# Designing a nanobody against a Methanobrevibacter RNA-binding protein

An acid-rich protein surface poses an awkward problem: its carboxylates give up water reluctantly, so a binder must supply polar partners for them while covering the hydrocarbon in between. The helices and loops at this site on a Methanobrevibacter RNA-binding protein present just that mixture.

Target sequence, possibly a single domain: MIHNIRYRIFVYENEDETVIIDSLCNILPTAKPDKEIAEGLTGNPITIISGKITKKRESKDFVAKLLASEDLDKDKFSKDLDKKMDKNGNLFLRLSKEAALEEKLKIVDSGDSIHLKIKIAAFPAKKEIAIPIAKELFEC

Starting nanobody (VHH): QVQLQESGGGLVQAGGSLRLSCVASGRTSSIYRAVWFRQAPGKERKFVAAIGGSGTMYAESVKGRFTISRDNAKNTVHLQMNSLKPEDTAVYYCHSRFAPRGPGYWGKGTQVTVSS

Predicted structure:
Amino acid sequence: MIHNIRYRIFVYENEDETVIIDSLCNILPTAKPDKEIAEGLTGNPITIISGKITKKRESKDFVAKLLASEDLDKDKFSKDLDKKMDKNGNLFLRLSKEAALEEKLKIVDSGDSIHLKIKIAAFPAKKEIAIPIAKELFEC
Amino acid sequence: QVQLQESGGGLVQAGGSLRLSCVASGRTSSIYRAVWFRQAPGKERKFVAAIGGSGTMYAESVKGRFTISRDNAKNTVHLQMNSLKPEDTAVYYCHSRFAPRGPGYWGKGTQVTVSS
């Protein structure tokens, strides 16, 4: 069970916001992102695309798509859960922007990506409670 | 009905250049965004370049060598490919949408073959 999925994507000065939103909507079809302009490390403008998905059906559809992905290594995913989960039961994933344009879900470990913060429905909201729930949810 | 037609593929020696075109017909609305993909034999389709309103995106393997552009009056998208390498050999596909969250349309592809 997932309470919500929060997403965040950076759009750098030479990139196109329309293409980035298209890639987001390929993986989260009901996304209605907020936009914010911030200053990057070199002083150049960066657009931050962000928002939240709270509907259970969309969260289930996202999990089903991820589990069906040919690129998902379930053993690695299970091994990485502890280090990708915070003390409050939030699971952090990064997805390839390029793969999203291909309508594919591909987890990446670093770099420019679609950032996801998945709040696991743990009661109480603690890491040790959330990890077994996430393992069952992602069939690990 | 919307149809996309790619052209400009062919055989070229390494270091050479090709210019691909993707022409949309059957509709007068402007391209919302367009993407070039490529697929080498036995491999998955891969992203090459994308163009939206005012900006572009490129796969790391083609940055500095390929340039995507568009001519909205002609509903045409171009891919200028310079400094071609044998690993650029693939069928190149155009994919376009004409509205936010609207249907995407695929071309039939054009073969690019780069010989050493």

Every structure here is a model, and every gain, loss or tie is computed rather than measured. Numbering runs sequentially along each chain, without an antibody numbering scheme. Each variant is built on and compared with the incumbent, the best design so far. Substitutions are always in the binder.

## Variant 1: p.Gly52Ser and p.Met57Gln

Together, p.Gly52Ser and p.Met57Gln are predicted to destabilize the complex severely, and no reliable binding mode emerges. In the incumbent's CDR2, Gly52 only grazes the target, while Met57 lies against target Glu15, Val19 and Ile20. A polar amide may suit that largely greasy patch poorly, though the serine could also contribute.

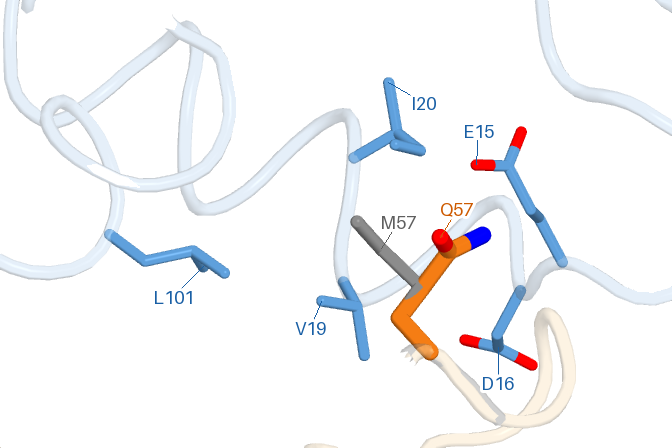
p.Met57Gln laid onto the earlier pose near target Glu15, Val19, Ile20 and Leu101, with the old side chain gray, the new one orange and target residues blue. Throughout, dashed lines are the polar contacts of just the one model drawn; the text goes by what most predictions agree on, which may be fewer bonds.

## Variant 2: p.Ala99Ser

With p.Ala99Ser, predicted affinity falls sharply and the binder's placement becomes uncertain. Ala99 in CDR3 has no persistent contact with the target, so contacts do not explain this result.

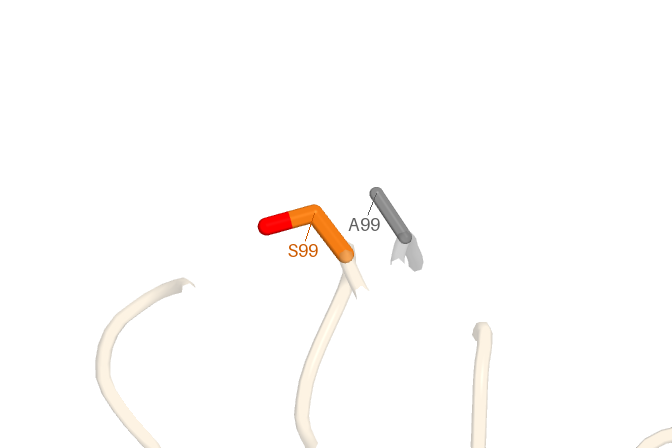
p.Ala99Ser, with no target residue close enough to be drawn.

## Variant 3: p.Gly52Ala and p.Met57Asn

The predicted effect of p.Gly52Ala with p.Met57Asn is strongly negative, again without a dependable pose. Asparagine is shorter and more polar than methionine, and probably cannot cover target Val19 and Ile20 as well. Both replacements of Met57 come with a change at binder position 52, however, so neither isolates its role.

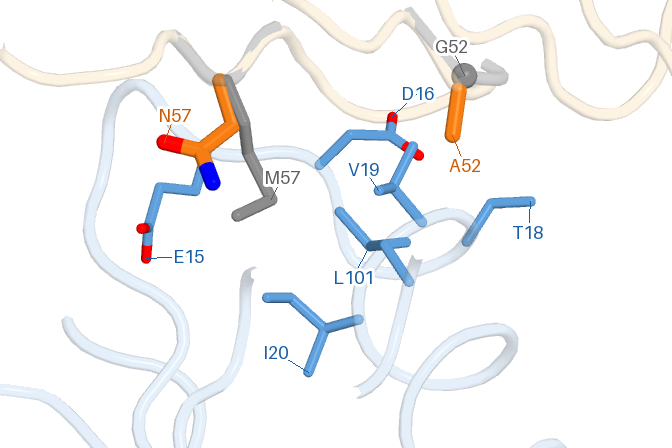
p.Met57Asn and p.Gly52Ala laid onto the earlier pose near target Glu15, Asp16, Thr18, Val19 and Ile20.

## Variant 4: p.Gly52Ser and p.Arg101Leu

Combining p.Gly52Ser with p.Arg101Leu lowers predicted affinity steeply and leaves the docking unresolved. The incumbent's CDR3 Arg101 hydrogen-bonds to the backbone of target Pro29 and Ala31, which a leucine side chain cannot do. That loss is a plausible cause, but Ser52 also appears in variant 1 and remains a suspect.

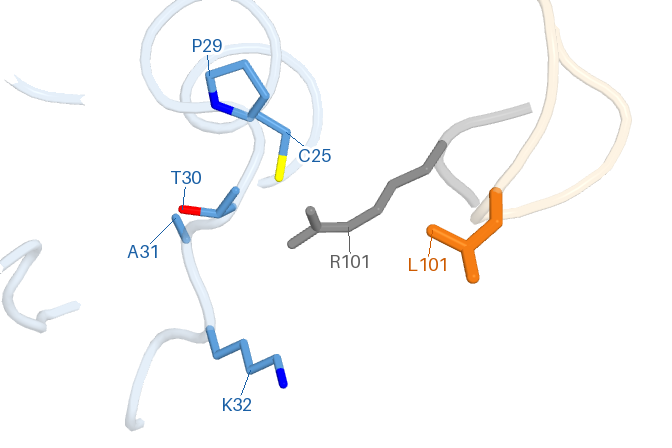
p.Arg101Leu laid onto the earlier pose beside target Cys25, Pro29, Thr30 and Ala31.

## Variant 5: p.Gly53Asp

On its own, p.Gly53Asp is predicted to stabilize the complex. This CDR2 position keeps its backbone hydrogen bond to target Asp16 and gains a hydrogen bond to target Thr18. The threonine hydroxyl is a suitable donor for a carboxylate, which may outweigh the cost of bringing an acid to an acidic surface. This variant becomes the incumbent.

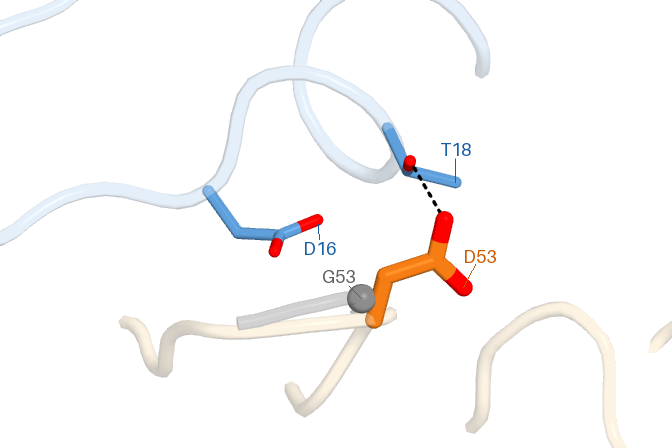
p.Gly53Asp with target Asp16 and Thr18.

## Variant 6: p.Gly52Leu and p.Gly55Ser

Predicted affinity rises substantially with p.Gly52Leu and p.Gly55Ser. Where Gly52 merely brushed target Asp16 and Val19, Leu52 rests against target Asp22. Binder position 55 trades its backbone hydrogen bond to target Asp16 for a hydrogen bond and close contact with target Thr18.

The pose also shifts. Binder Tyr32 leaves target Thr18 to hydrogen-bond with Asp22, and binder Arg33 gains hydrogen bonds to target Ser23 and the Val19 backbone. Framework Glu44 loses both a salt bridge to target Lys104 and an unfavorable approach to target Glu70. Filling the space beside two glycines may seat CDR2 better, but the credit belongs to the pair, and both carry forward.

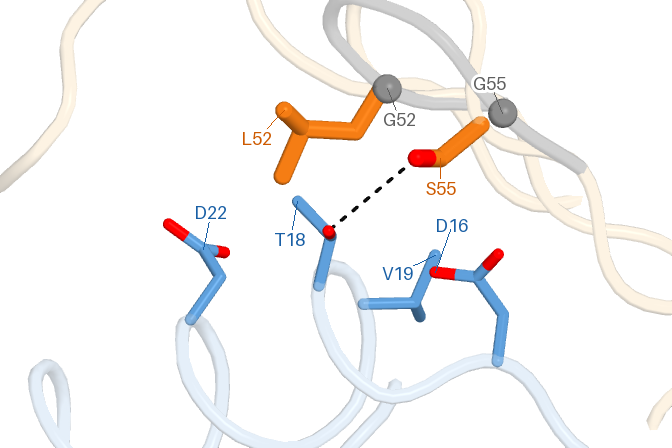
p.Gly55Ser and p.Gly52Leu near target Asp16, Thr18, Val19 and Asp22, with the old binder laid onto the new pose.

## Variant 7: p.Ser55Thr and p.Thr56Ile

For p.Ser55Thr with p.Thr56Ile, the predicted effect is heavily negative, and the model cannot settle on a pose. In CDR2, Ser55 bonds to target Thr18, while Thr56 just reaches target Asp16. Threonine retains a hydroxyl, so its branching might disturb the loop, or isoleucine might be a poor neighbor for the acid.

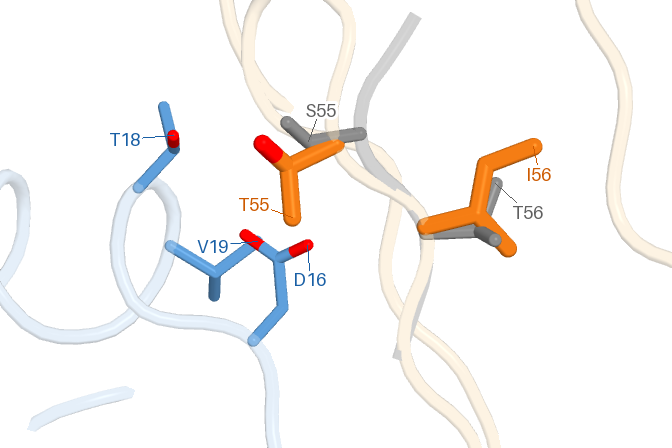
p.Ser55Thr and p.Thr56Ile laid onto the earlier pose near target Asp16, Thr18 and Val19.

## Variant 8: p.Arg33Trp and p.His95Val

The pair p.Arg33Trp and p.His95Val is predicted to destabilize the complex greatly, with no trustworthy arrangement found. CDR1 Arg33 has a salt bridge to target Asp22 and hydrogen bonds to Ser23 and the Val19 and Leu101 backbones. CDR3 His95 lies against target Glu102 and Glu103. A rigid indole may not fit where a flexible chain does, and valine offers the glutamates no polar partner.

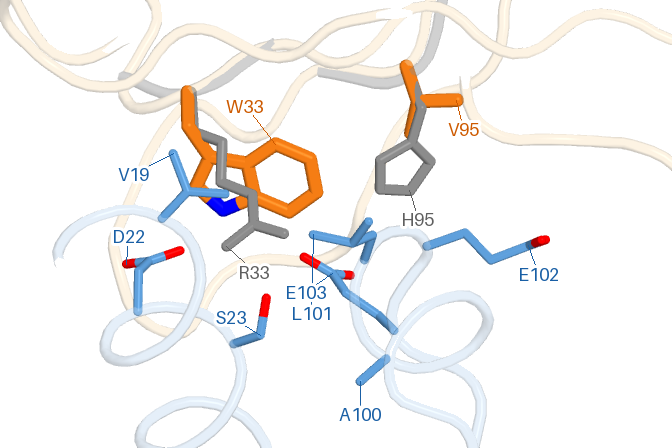
p.Arg33Trp and p.His95Val laid onto the earlier pose near target Val19, Asp22, Ser23 and Leu101 through Glu103.

## Variant 9: p.Ser55Arg

With p.Ser55Arg, predicted affinity is essentially unchanged. Arginine gives up serine's hydrogen bond to target Thr18 but still touches that residue and adds a salt bridge to target Asp16. Binder Ala50 meanwhile loses its packing against target Val19. The gains and losses appear to cancel, and the incumbent keeps Ser55.

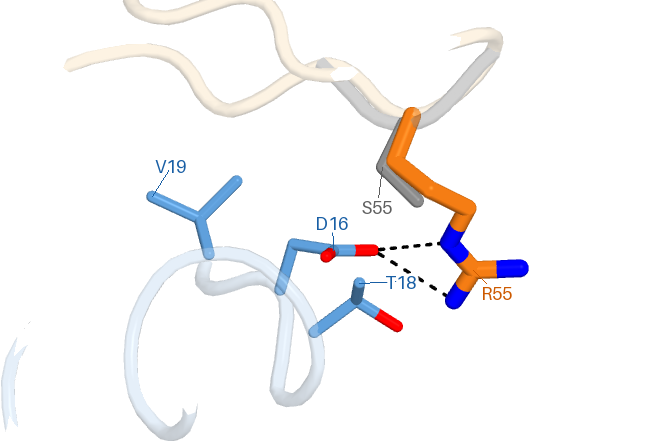
p.Ser55Arg with target Asp16, Thr18 and Val19.

## Variant 10: p.Tyr58Leu and p.Gly104Tyr

Introducing p.Tyr58Leu and p.Gly104Tyr has a large negative predicted effect and leaves the binding mode in doubt. CDR2 Tyr58 only skims target Asn14, whereas CDR3 Gly104 makes a backbone hydrogen bond to target Glu103. A ring could crowd that close approach, although losing Tyr58 might also unsettle the nanobody itself.

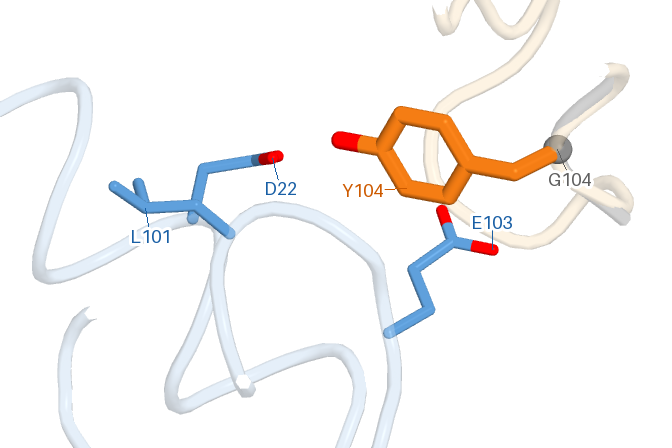
p.Gly104Tyr laid onto the earlier pose near target Asp22, Leu101 and Glu103.

## Variant 11: p.Leu52Arg and p.Ser55Phe

Predicted affinity falls drastically with p.Leu52Arg and p.Ser55Phe, and no convincing pose remains. The substitutions replace the leucine lying against target Asp22 and the hydroxyl beside target Thr18. Since position 55 accepts arginine, size alone is an unlikely explanation there. A rigid ring at 55 or a confined charge at 52 may be responsible.

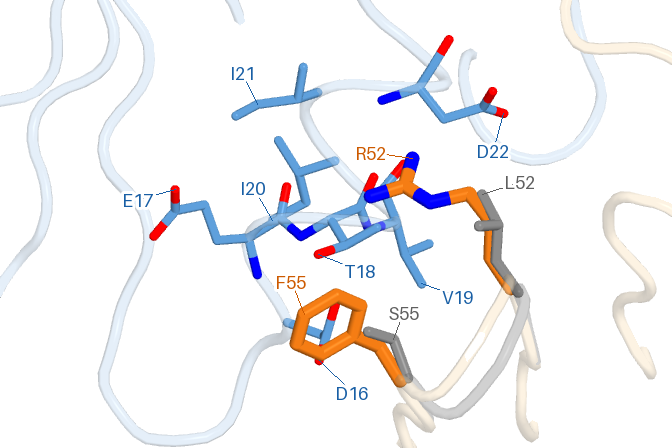
p.Leu52Arg and p.Ser55Phe laid onto the earlier pose beside target Asp16 through Asp22.

## Variant 12: p.Arg33Met and p.Ser54Arg

Together, p.Arg33Met and p.Ser54Arg are predicted to stabilize the complex. Met33 gives up arginine's salt bridge and hydrogen bonds, touching target Val19, Asp22 and Leu101 only lightly. Position 54 in CDR2 has no lasting target contact before or after. Binder His95 switches from packing to hydrogen bonding with target Glu103, while binder Ala50 and Glu60 loosen against target Val19 and Asn14, respectively.

These contacts do not readily explain the gain. Flexible methionine may avoid the cost of burying a charge, while Arg54 preserves the binder's net charge. Both substitutions enter the incumbent.

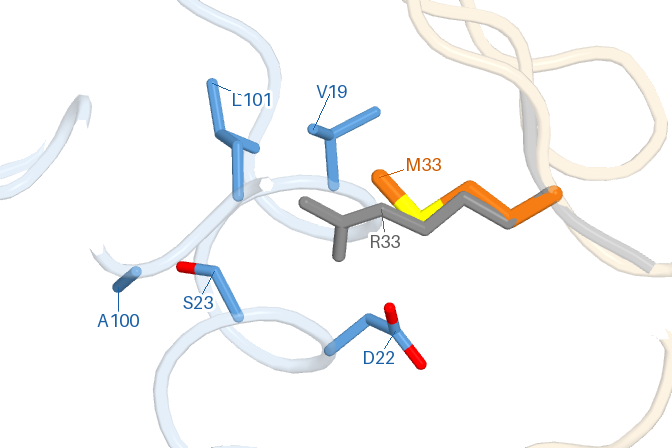
p.Arg33Met with target Val19, Asp22, Ser23 and Leu101.

## Variant 13: p.Leu52Val and p.Pro100Asp

The predicted effect of p.Leu52Val with p.Pro100Asp is strongly negative. Val52 contacts target Thr18, Val19 and Asp22, just as Leu52 now does, and CDR3 position 100 forms no stable contact with either side chain. Binder Arg101 loses its packing against target Pro29, though binder Ser55 and Arg97 gain hydrogen bonds to target Thr18 and Asn26, respectively. Contacts explain little here; replacing proline with an acid might loosen CDR3 or repel the target.

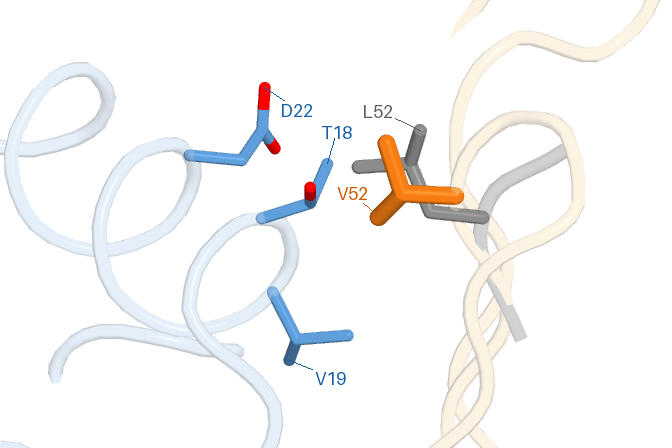
p.Leu52Val with target Thr18, Val19 and Asp22.

## Variant 14: p.Arg97Asn and p.Gly104Arg

With p.Arg97Asn and p.Gly104Arg, predicted affinity drops steeply and the binder has no credible placement. CDR3 Arg97 forms salt bridges to target Asp22 and Glu103, and asparagine lacks both the charge and the reach to do so. Arginine at binder position 104, where glycine now just grazes Glu103, apparently fails to compensate and may add crowding.

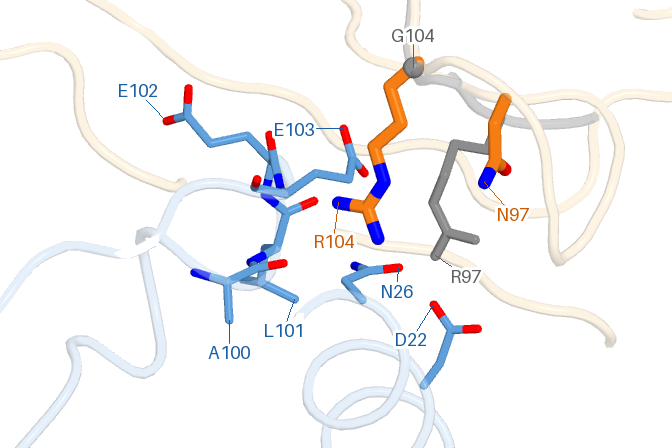
p.Arg97Asn and p.Gly104Arg laid onto the earlier pose near target Asp22, Asn26 and Glu103.

## Variant 15: p.Ala50Val and p.Leu52Gln

The combination of p.Ala50Val and p.Leu52Gln is predicted to destabilize the complex markedly, leaving its geometry uncertain. CDR2 Ala50 makes only glancing contact with target Val19, while Leu52 covers target Thr18, Val19 and Asp22. Glutamine may bury an unsatisfied amide there, or valine may be too bulky at position 50.

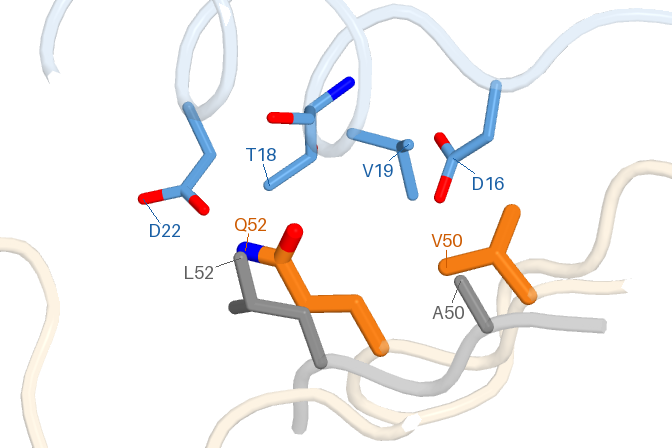
p.Leu52Gln and p.Ala50Val near target Asp16, Thr18, Val19 and Asp22.

## Variant 16: p.Arg97Tyr

Alone, p.Arg97Tyr causes a large fall in predicted affinity, and no pose can be assigned with confidence. Tyrosine offers bulk and a hydroxyl but cannot replace the salt bridges to target Asp22 and Glu103. This isolates position 97 and, with variant 14, suggests that it needs a long, positive side chain.

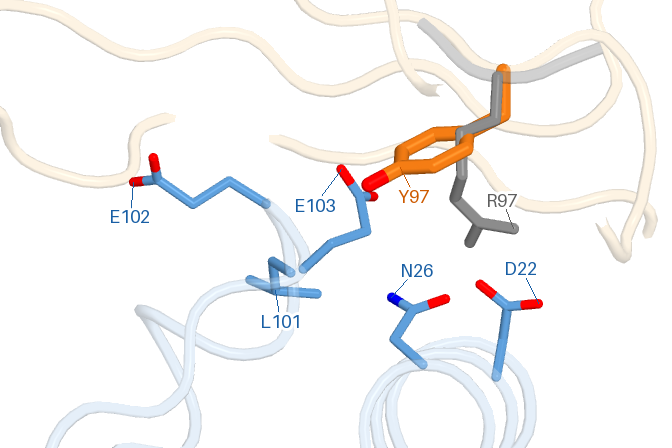
p.Arg97Tyr laid onto the earlier pose near target Asp22, Asn26 and Glu103.

## The resulting design

Variant 12 is the best overall, carrying p.Arg33Met, p.Gly52Leu, p.Gly53Asp, p.Ser54Arg and p.Gly55Ser. Its predicted affinity is far above the starting design's, and its interface is modelled with confidence.

Final sequence: QVQLQESGGGLVQAGGSLRLSCVASGRTSSIYMAVWFRQAPGKERKFVAAILDRSTMYAESVKGRFTISRDNAKNTVHLQMNSLKPEDTAVYYCHSRFAPRGPGYWGKGTQVTVSS

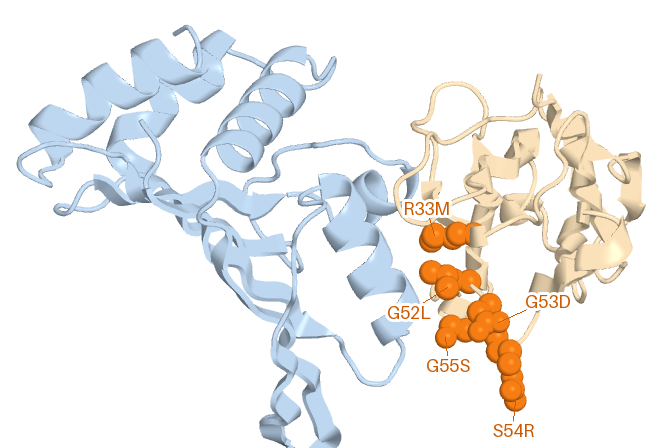
The whole final complex, with the target pale blue, the binder pale orange and side chains that differ from the start shown as orange spheres.

## What this target wants from a binder

The predictions favor hydrophobic cover over target Thr18, Val19 and Ile20, supplied by binder Leu52 and Met57. Beside them, binder position 55 takes serine or arginine near target Asp16 and Thr18, and aspartate is preferred to glycine at 53. Framework Phe37, Phe47 and Trp106, never varied here, cover the target's Glu98, Leu101 and Glu102 region.

Among the charged contacts, binder Arg97 has the clearest support, spanning target Asp22 and Glu103. Binder Tyr32 and His95 hydrogen-bond to those acids, respectively, and binder Arg101 reaches the target Pro29 backbone. Extra salt bridges are not automatically rewarded: the one from Arg55 brings no predicted gain, and the one from Arg33 is dispensable when Met33 arrives with Arg54.

The predictions disfavor replacing binder Arg97, and even the small change from Ala99 to serine. On the weaker evidence of paired substitutions, they also argue against polar side chains at 52 or 57, aromatic rings at 33 or 55, an acid in place of Pro100, and bulk at Gly104.